The target is the RNA-binding protein Hfq from Armatimonadota.

Target sequence: MNKSPLNLQDMFLNQVRKENIGVTIYLIGGVQLRGHVRGFDAFTILLESVGKPTQLVYKHAVTSIVPARPVPNFYSEVHRELSGEKLEREQQPASTTTSQS

Starting binder, an 88-residue miniprotein: LSRLERRLLYFRLYSKGGKFGAYVDDEDILVFDLGDMAVEYPVREWTVRELEDFIAFIRRNREDFEKYIDVDELLKRLEGALERLRRQ

Here is the predicted structure of the unmutated complex.
Amino acid sequence: MNKSPLNLQDMFLNQVRKENIGVTIYLIGGVQLRGHVRGFDAFTILLESVGKPTQLVYKHAVTSIVPARPVPNFYSEVHRELSGEKLEREQQPASTTTSQS
Amino acid sequence: LSRLERRLLYFRLYSKGGKFGAYVDDEDILVFDLGDMAVEYPVREWTVRELEDFIAFIRRNREDFEKYIDVDELLKRLEGALERLRRQ
């Protein structure tokens, strides 16, 4: 199931929301939506565009997002999630010989 | 190839099957493949400094990224994109 603690999508959405960075969202089927992320939850993204009603976008329909400018804080956060802050992994051991991570 | 088909191809070729991919495609688009979606950067629209900073960031943190991606290929493509960007 996709309940893992690492949620890079939400990290990205939060960063562009906080920094008010405009995005172009590409959907399945080739539709493009341009605007600013105002919020999101587990299933949807709230996208506000100038001169248009705010749109509710299903995450399931999104194929890619292009921010209007680099988001360096995002890839720094990705690095933190991928690196040794995962630490020594105090996860439960498998029921095998002695492997404890 | 459509945008999605291109992404799936590049992820298969240049990622190590984890939850994260990072590569540059034939159009100089840097792609962070997050599984459910991708974040795409057309690096031709970056400044030289922004691309240099990203390259330095990857080099500095190589051993953490290489668990998930082909870092040598990523850097090769980024350096090529940097050369092209400097000629503008």
């Amino acid at each position: 199931m996709n309940k893992s603690p690492l949620n890079l999508q939400d990290m990205f959405l939060n960063q562009v929301r906080k920094e008010n960075i405009g995005v172009t969202i590409y959907l399945i089927g080739g539709v493009q939506l341009r605007g600013h992320v105002r919020g999101f939850d587990a299933f949807t993204i709230l996208l506000e565009s100038v001169g248009k009603p705010t749109q509710l976008v299903y995450k399931h329909a999104v194929t890619s997002i292009v921010p209007a400018r680099p988001v360096p804080n995002f890839y720094s956060e990705v690095h933190r999630e991928l690196s040794g802050e995962k630490l020594e992994r105090e996860q439960q051991p498998a029921s095998t010989t002695t492997s404890q991570s | 190839l459509s945008r999605l088909e291109r992404r799936l191809l590049y992820f298969r070729l240049y990622s190590k099957g984890g939850k994260f991919g990072a590569y540059v495609d034939d159009e100089d688009i840097l792609v962070f493949d997050l599984g459910d979606m991708a974040v795409e950067y057309p690096v031709r629209e970056w400044t030289v400094r922004e691309l240099e900073d990203f390259i330095a960031f990857i080099r500095r943190n190589r051993e953490d990224f290489e668990k998930y991606i082909d870092v040598d290929e990523l850097l090769k493509r980024l350096e090529g994109a940097l050369e092209r960007l400097r000629r503008q």

All structures and binding outcomes here are predictions from computer models of the complex, not measurements.

## Round 1: L9R+Y41F+E50D

The binder's Tyr41, on its third strand, packed against Hfq's Pro67 and Pro70 and hydrogen-bonded to the backbone of Hfq's Val71. Binder Glu50 also touched that Pro70, while Leu9 had no steady contact.

Under these changes, predicted binding was far better, and the variant became the parent. Phe41 traded the hydrogen bond for packing on Hfq's Val71 and kept both prolines. Asp50 preserved its predecessor's contact, and Arg9 made none. A plain aromatic ring may suit this nonpolar patch, though the three changes share the credit.

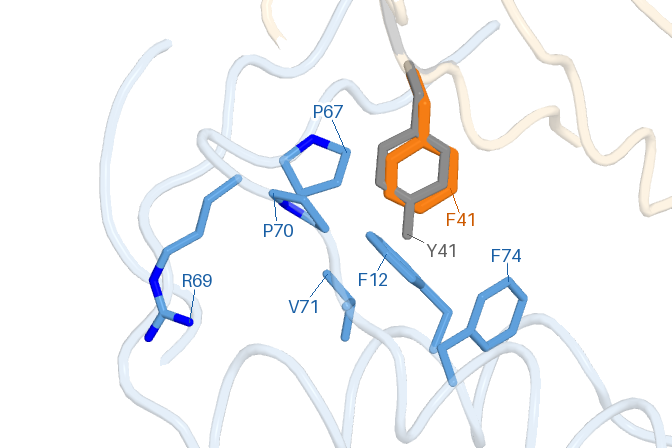
Y41F beside Hfq's Pro67, Pro70 and Val71, with the old side chain gray, the new one orange and target residues blue. Each close-up shows one of several predicted models, with close polar atoms joined by dashes; a bond that most other predictions lack is treated as absent in the text.

## Round 2: L34E+M37F+A38V

The binder's loop residue Leu34 rested on Hfq's Leu8, Gln9 and Phe74, and its neighbor Met37 on Hfq's Gln9, Val62 and Ile65. Binder Ala38 made backbone hydrogen bonds with the target's Thr63 and Ile65.

Introducing the trio brought a predicted decline in binding. Glu34 hydrogen-bonded to Hfq's Ser4 and nearby backbone but left Phe74, Phe37 moved toward Hfq's Leu8 and Phe12, and Val38 lost the bond to Thr63. The new contacts apparently could not repay the lost packing and strand pairing.

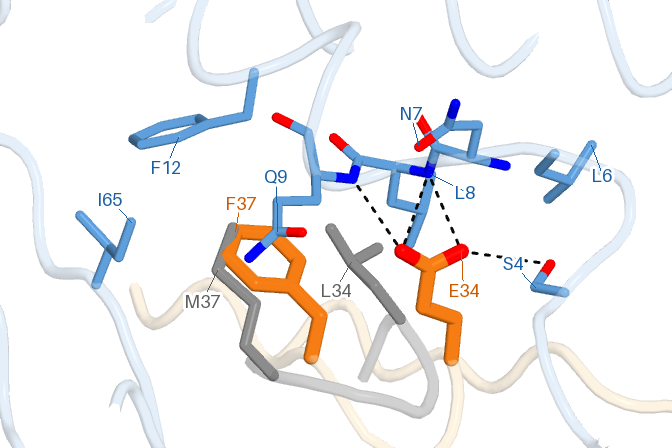
L34E+M37F near Hfq's Ser4, Leu8, Gln9 and Phe12.

## Round 3: R3K+D64N+F65S

On the binder's second helix, Asp64 hydrogen-bonded to Hfq's His79 and touched Ser83, while Phe65 packed on Hfq's His79 and Leu82. Binder Arg3 lay against the target's Tyr26.

Relative to the parent, these changes made a far poorer predicted binder. Lys3 only grazed the target, and Asn64 kept just its Ser83 contact. Ser65 hydrogen-bonded to Hfq's His79, but so small a side chain probably could not replace the ring's nonpolar cover.

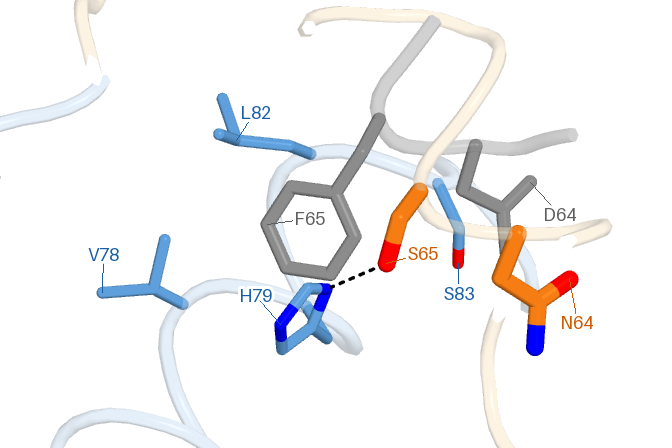
D64N+F65S beside Hfq's His79, Leu82 and Ser83.

## Round 4: R3N+M37Y+F65K

Binder Arg3 (on Hfq's Tyr26) and Phe65 (on Hfq's His79 and Leu82) changed again, along with Met37 (on Hfq's Gln9, Val62 and Ile65).

Compared with the parent, this variant was expected to bind far worse. The binder shifted, and neither Asn3 nor Lys65 held a contact, although Tyr37 kept methionine's partners and added Hfq's Thr63. Losing Phe65 was again a plausible cause, but Arg3 went both times too.

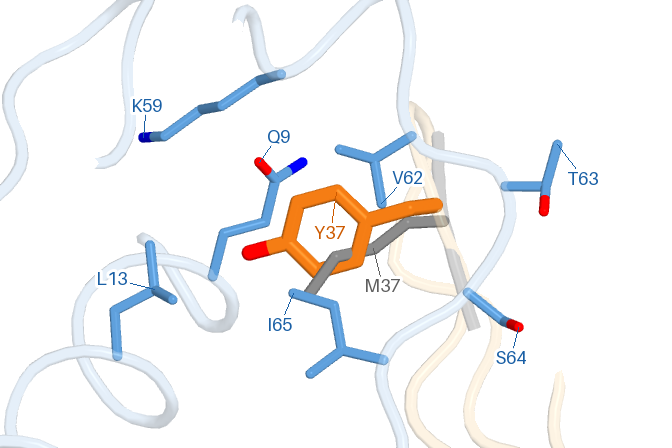
M37Y among Hfq's Gln9, Val62, Thr63 and Ile65.

## Round 5: P42G+F54Y

The binder's Pro42, on the third strand, packed on Hfq's Val66. Its Phe54, on the second helix, met Hfq's Tyr75.

With this pair, modeled binding was far worse, and no reliable pose emerged. Glycine may have loosened the strand, or the added hydroxyl may have fitted poorly, but there were no dependable contacts to check.

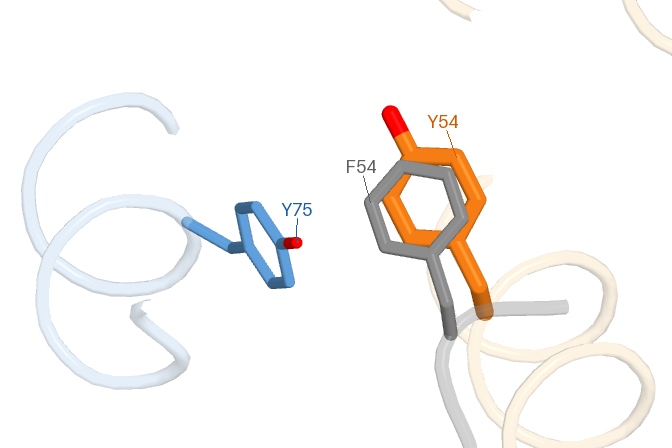
F54Y with Hfq's Tyr75.

## Round 6: L34F+D50W+F54R

In the parent, Leu34 covered Hfq's Leu8, Gln9 and Phe74, Asp50 touched Hfq's Pro70, and Phe54 touched Hfq's Tyr75.

Making these changes gave a steep predicted drop in binding. Phe34 lost the target's Phe74. Trp50 spread onto Hfq's Pro72 and Tyr75, and Arg54 still reached Tyr75, but binder Val39 and Phe41 each let go of a proline. Extra bulk and a charge amid nonpolar packing likely disturbed the fit.

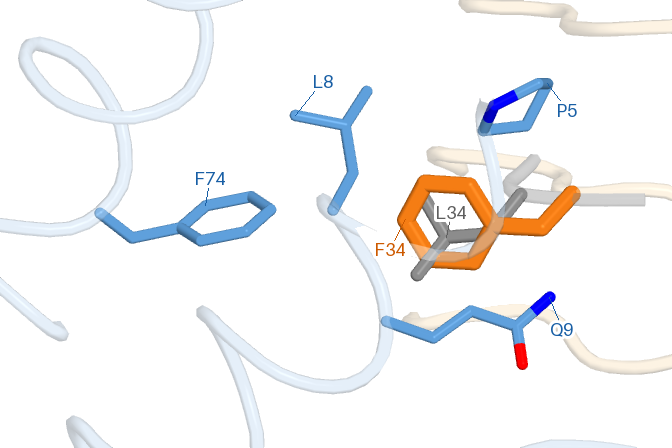
L34F near Hfq's Leu8, Gln9 and Phe74.

## Round 7: F20A+V39R+F65R

The binder's loop residue Phe20 packed on Hfq's Leu8, Val78 and Leu82. Its Val39 sat against Hfq's Phe12, Pro67 and Phe74, and its Phe65 against Hfq's His79 and Leu82.

These changes left a much weaker predicted binder than the parent, with no trustworthy pose. Removing two rings and putting a charge among hydrophobic neighbors probably undid the interface's core.

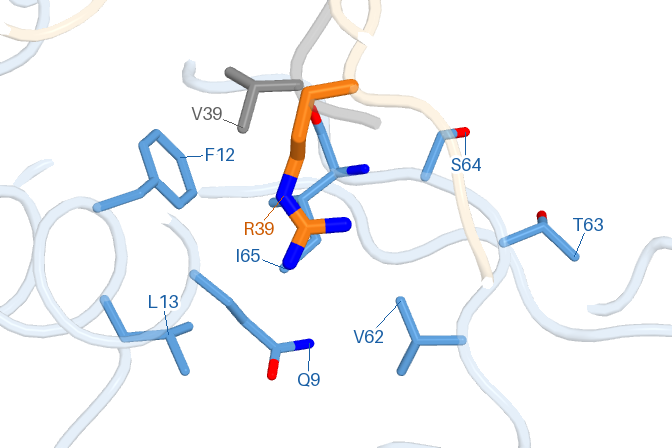
V39R, laid onto the parent's pose, near Hfq's Gln9, Phe12 and Ile65.

## Round 8: F20Y+V39W

Binder Phe20, on Hfq's Leu8, Val78 and Leu82, gained a hydroxyl. Binder Val39, on Hfq's Phe12, Pro67 and Phe74, became much larger.

Against the parent, the pair was predicted to bind far worse. Trp39 reached Hfq's Leu13 and Val16 and hydrogen-bonded to Gln9, but the pose moved. Tyr20 lost steady contact, and binder Phe32 came off Hfq's Phe74 and Tyr75. Tryptophan may have been too big for the valine's place.

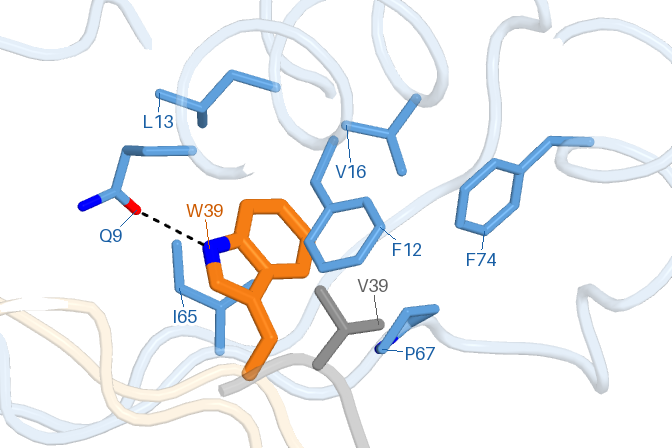
V39W among Hfq's Gln9, Phe12, Leu13 and Val16.

## Round 9: A22L+K76R

Neither Ala22, on the binder's first strand, nor Lys76, on its third helix, had a steady target contact.

Under these changes, computed binding was better, and both were carried forward. The new residues also stayed off the target, but binder Phe32 gained packing on Hfq's Val78. Leucine may have helped indirectly by filling out the binder's interior.

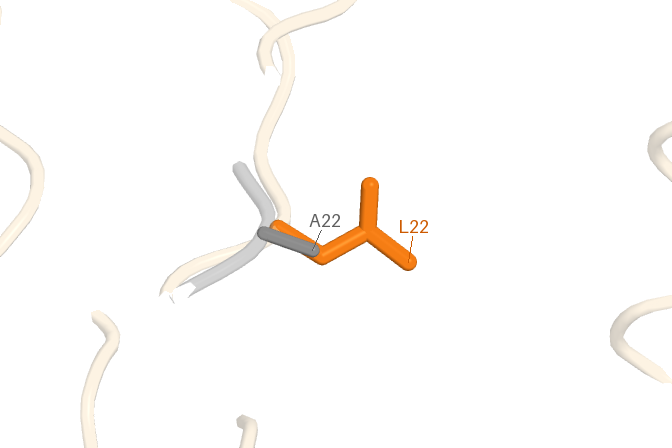
A22L, with no target residue close enough to draw.

## Round 10: V24L+V71A

The binder's Val24 and Val71, on that same strand and helix, also made no lasting contact with Hfq.

Introducing the pair produced no real shift in predicted binding, so the parent stayed. Leu24 and Ala71 remained off the interface, where modest size changes seemed tolerable.

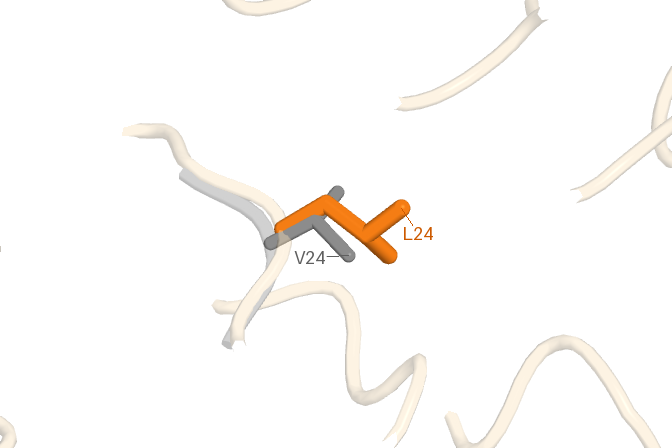
V24L, with no target residue in range.

## Round 11: L8E+L13E

The binder's own Leu8 and Leu13, in its first helix and a following loop, had no steady partners on Hfq.

Swapping both for glutamate made a roughly equivalent predicted binder, which was not kept. Neither new charge engaged the target, which probably explains the indifference.

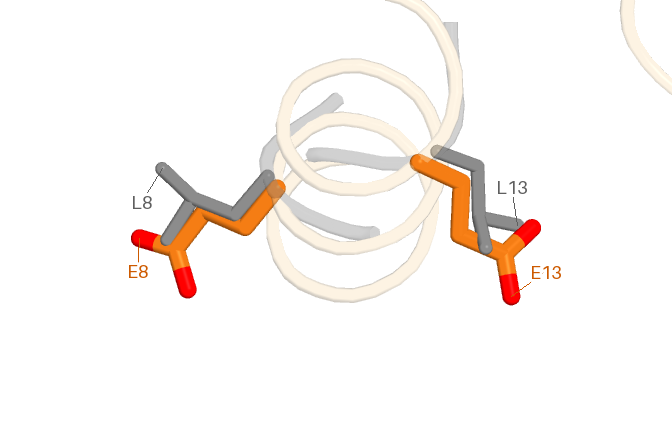
L8E+L13E on the binder, with no target residue nearby.

## Round 12: K19N+F54I+F57L

Binder Phe54 and Phe57 both packed on Hfq's Tyr75, with Phe57 also reaching Ser76 and His79. Binder Lys19 had no steady contact.

Relative to the parent, this variant was expected to bind about the same, and it was not kept. Ile54 and Leu57 both held Hfq's Tyr75, though Leu57 lost the other partners, and Asn19 brushed Hfq's Pro5. Nonpolar packing here appeared not to require aromatic rings.

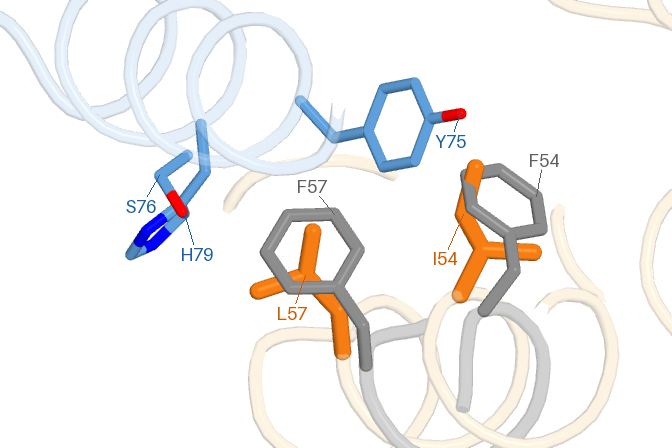
F54I+F57L beside Hfq's Tyr75, Ser76 and His79.

## Round 13: L34M+E40F

Binder Glu40 packed on Hfq's Ser64 and paired its backbone with Ile65. Binder Leu34 lay on Hfq's Leu8, Gln9 and Phe74.

With these changes, predicted binding was far worse. Phe40 kept glutamate's contacts, but Met34 and binder Val39 both lost Hfq's Phe74. Every replacement for Leu34 had given up that contact, suggesting that leucine's shape mattered, although none was tried alone.

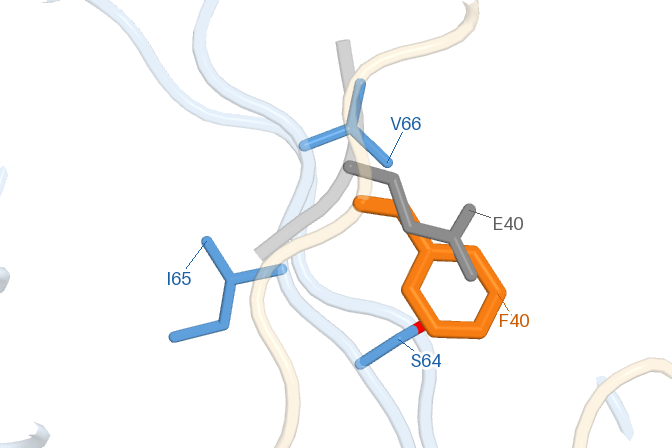
E40F beside Hfq's Ser64, Ile65 and Val66.

## Round 14: A38Y+F57S

The binder's Ala38 paired through its backbone with Hfq's Thr63 and Ile65, while its Phe57 covered Hfq's Tyr75, Ser76 and His79.

Introducing these changes brought a decline in modeled binding. Tyr38 kept the pairing and added packing on Hfq's Ser64, but Ser57 had no steady contact. Unlike leucine, serine was probably too small and polar to cover the target's Tyr75.

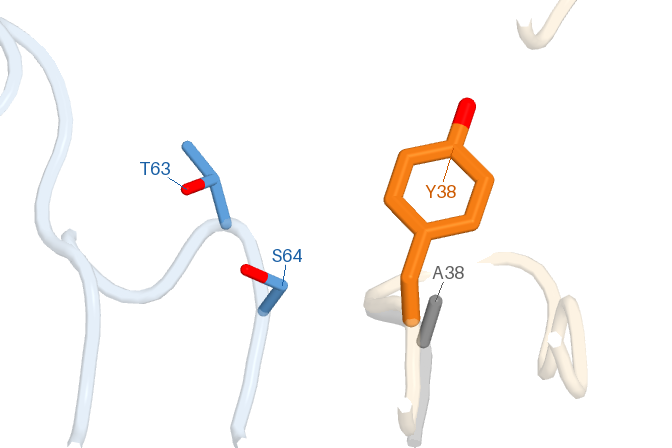
A38Y near Hfq's Thr63 and Ser64.

## Round 15: A38S+K67R

Binder Ala38, backbone-paired with Hfq's Thr63 and Ile65, changed alongside Lys67, which touched Hfq's Lys86 from the second helix.

The pair made a better predicted binder and became the parent. Ser38 preserved the pairing, and Arg67 only skimmed Hfq's Ser83. Binder Arg3 and Arg7 actually lost their holds on the target's Tyr26 and Thr63, so the contacts did not explain the gain.

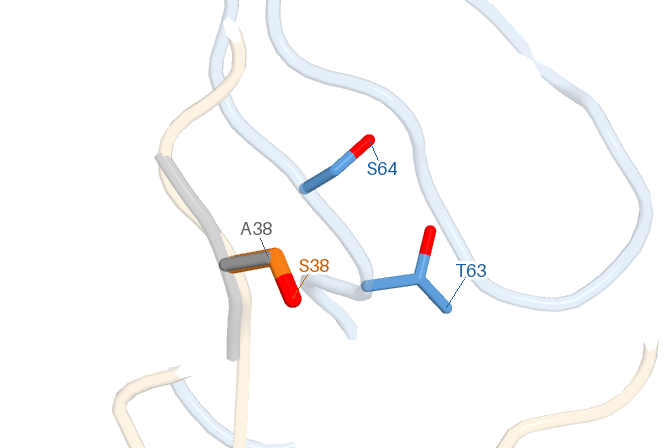
A38S near Hfq's Thr63 and Ser64.

## Round 16: R67Y+Y68D

Binder Arg67 had only a glancing contact with Hfq's Ser83, whereas Tyr68 packed on Hfq's Leu82 and hydrogen-bonded to its backbone.

Compared with the parent, this variant was predicted to bind far worse. Neither new residue held the target, the pose shifted, and binder Leu34, Val39 and Phe41 all lost contacts. Tyr68 had probably anchored this end of the helix in a way a short, charged aspartate could not.

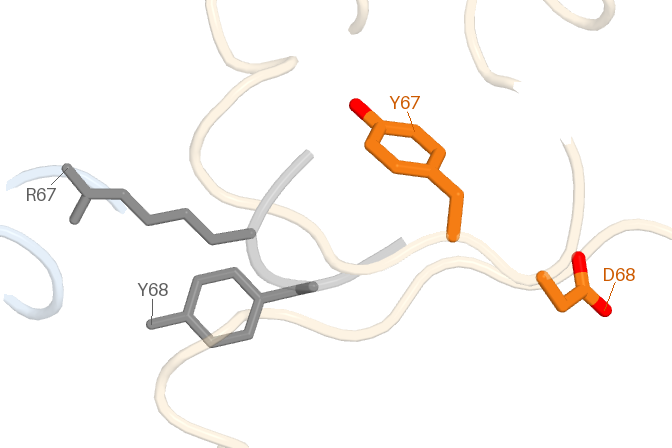
R67Y+Y68D, with the old binder laid onto the new pose and no target residue close enough to draw.

## What Hfq wants from a binder

The best design came from round 15 and carried L9R+A22L+A38S+Y41F+E50D+K67R+K76R. It had a confidently modeled interface and was predicted to bind far better than the start.

Final sequence: LSRLERRLRYFRLYSKGGKFGLYVDDEDILVFDLGDMSVEFPVREWTVRDLEDFIAFIRRNREDFERYIDVDELLRRLEGALERLRRQ

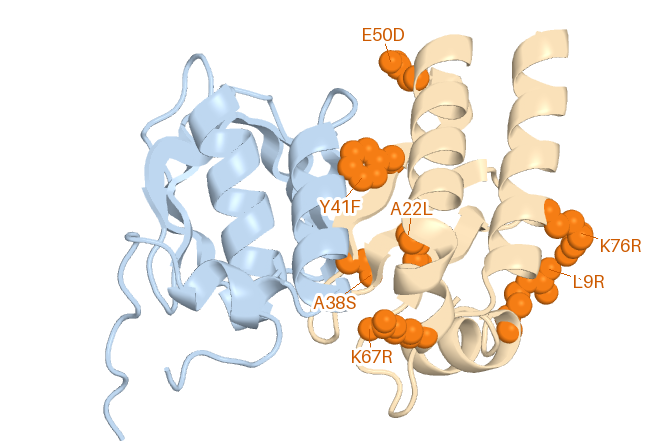
The final complex, with Hfq pale blue, the binder pale orange and side chains that differ from the start as orange spheres.

The predictions favor a binder strand paired with Hfq's Thr63 to Ile65, with a small residue at binder position 38, compact valine at 39 and phenylalanine at 41 against Hfq's prolines. Around it, they favor keeping binder Phe20, Phe32, Leu34 and Met37 on the largely nonpolar surface that includes Hfq's Leu8, Ile65, Phe74 and Val78.

Along the target's helix, the models favor hydrophobic side chains at binder positions 54 and 57 for Hfq's Tyr75, hydrogen bonds from binder Asn61 and Asp64 to Hfq's His79, and the rings of binder Phe65 and Tyr68 over Hfq's Leu82.

Since changes always came in groups, the case for any single position is tentative. Still, the predictions argue against putting charged or small polar residues at the hydrophobic positions, crowding position 39, or giving up established packing for new contacts elsewhere.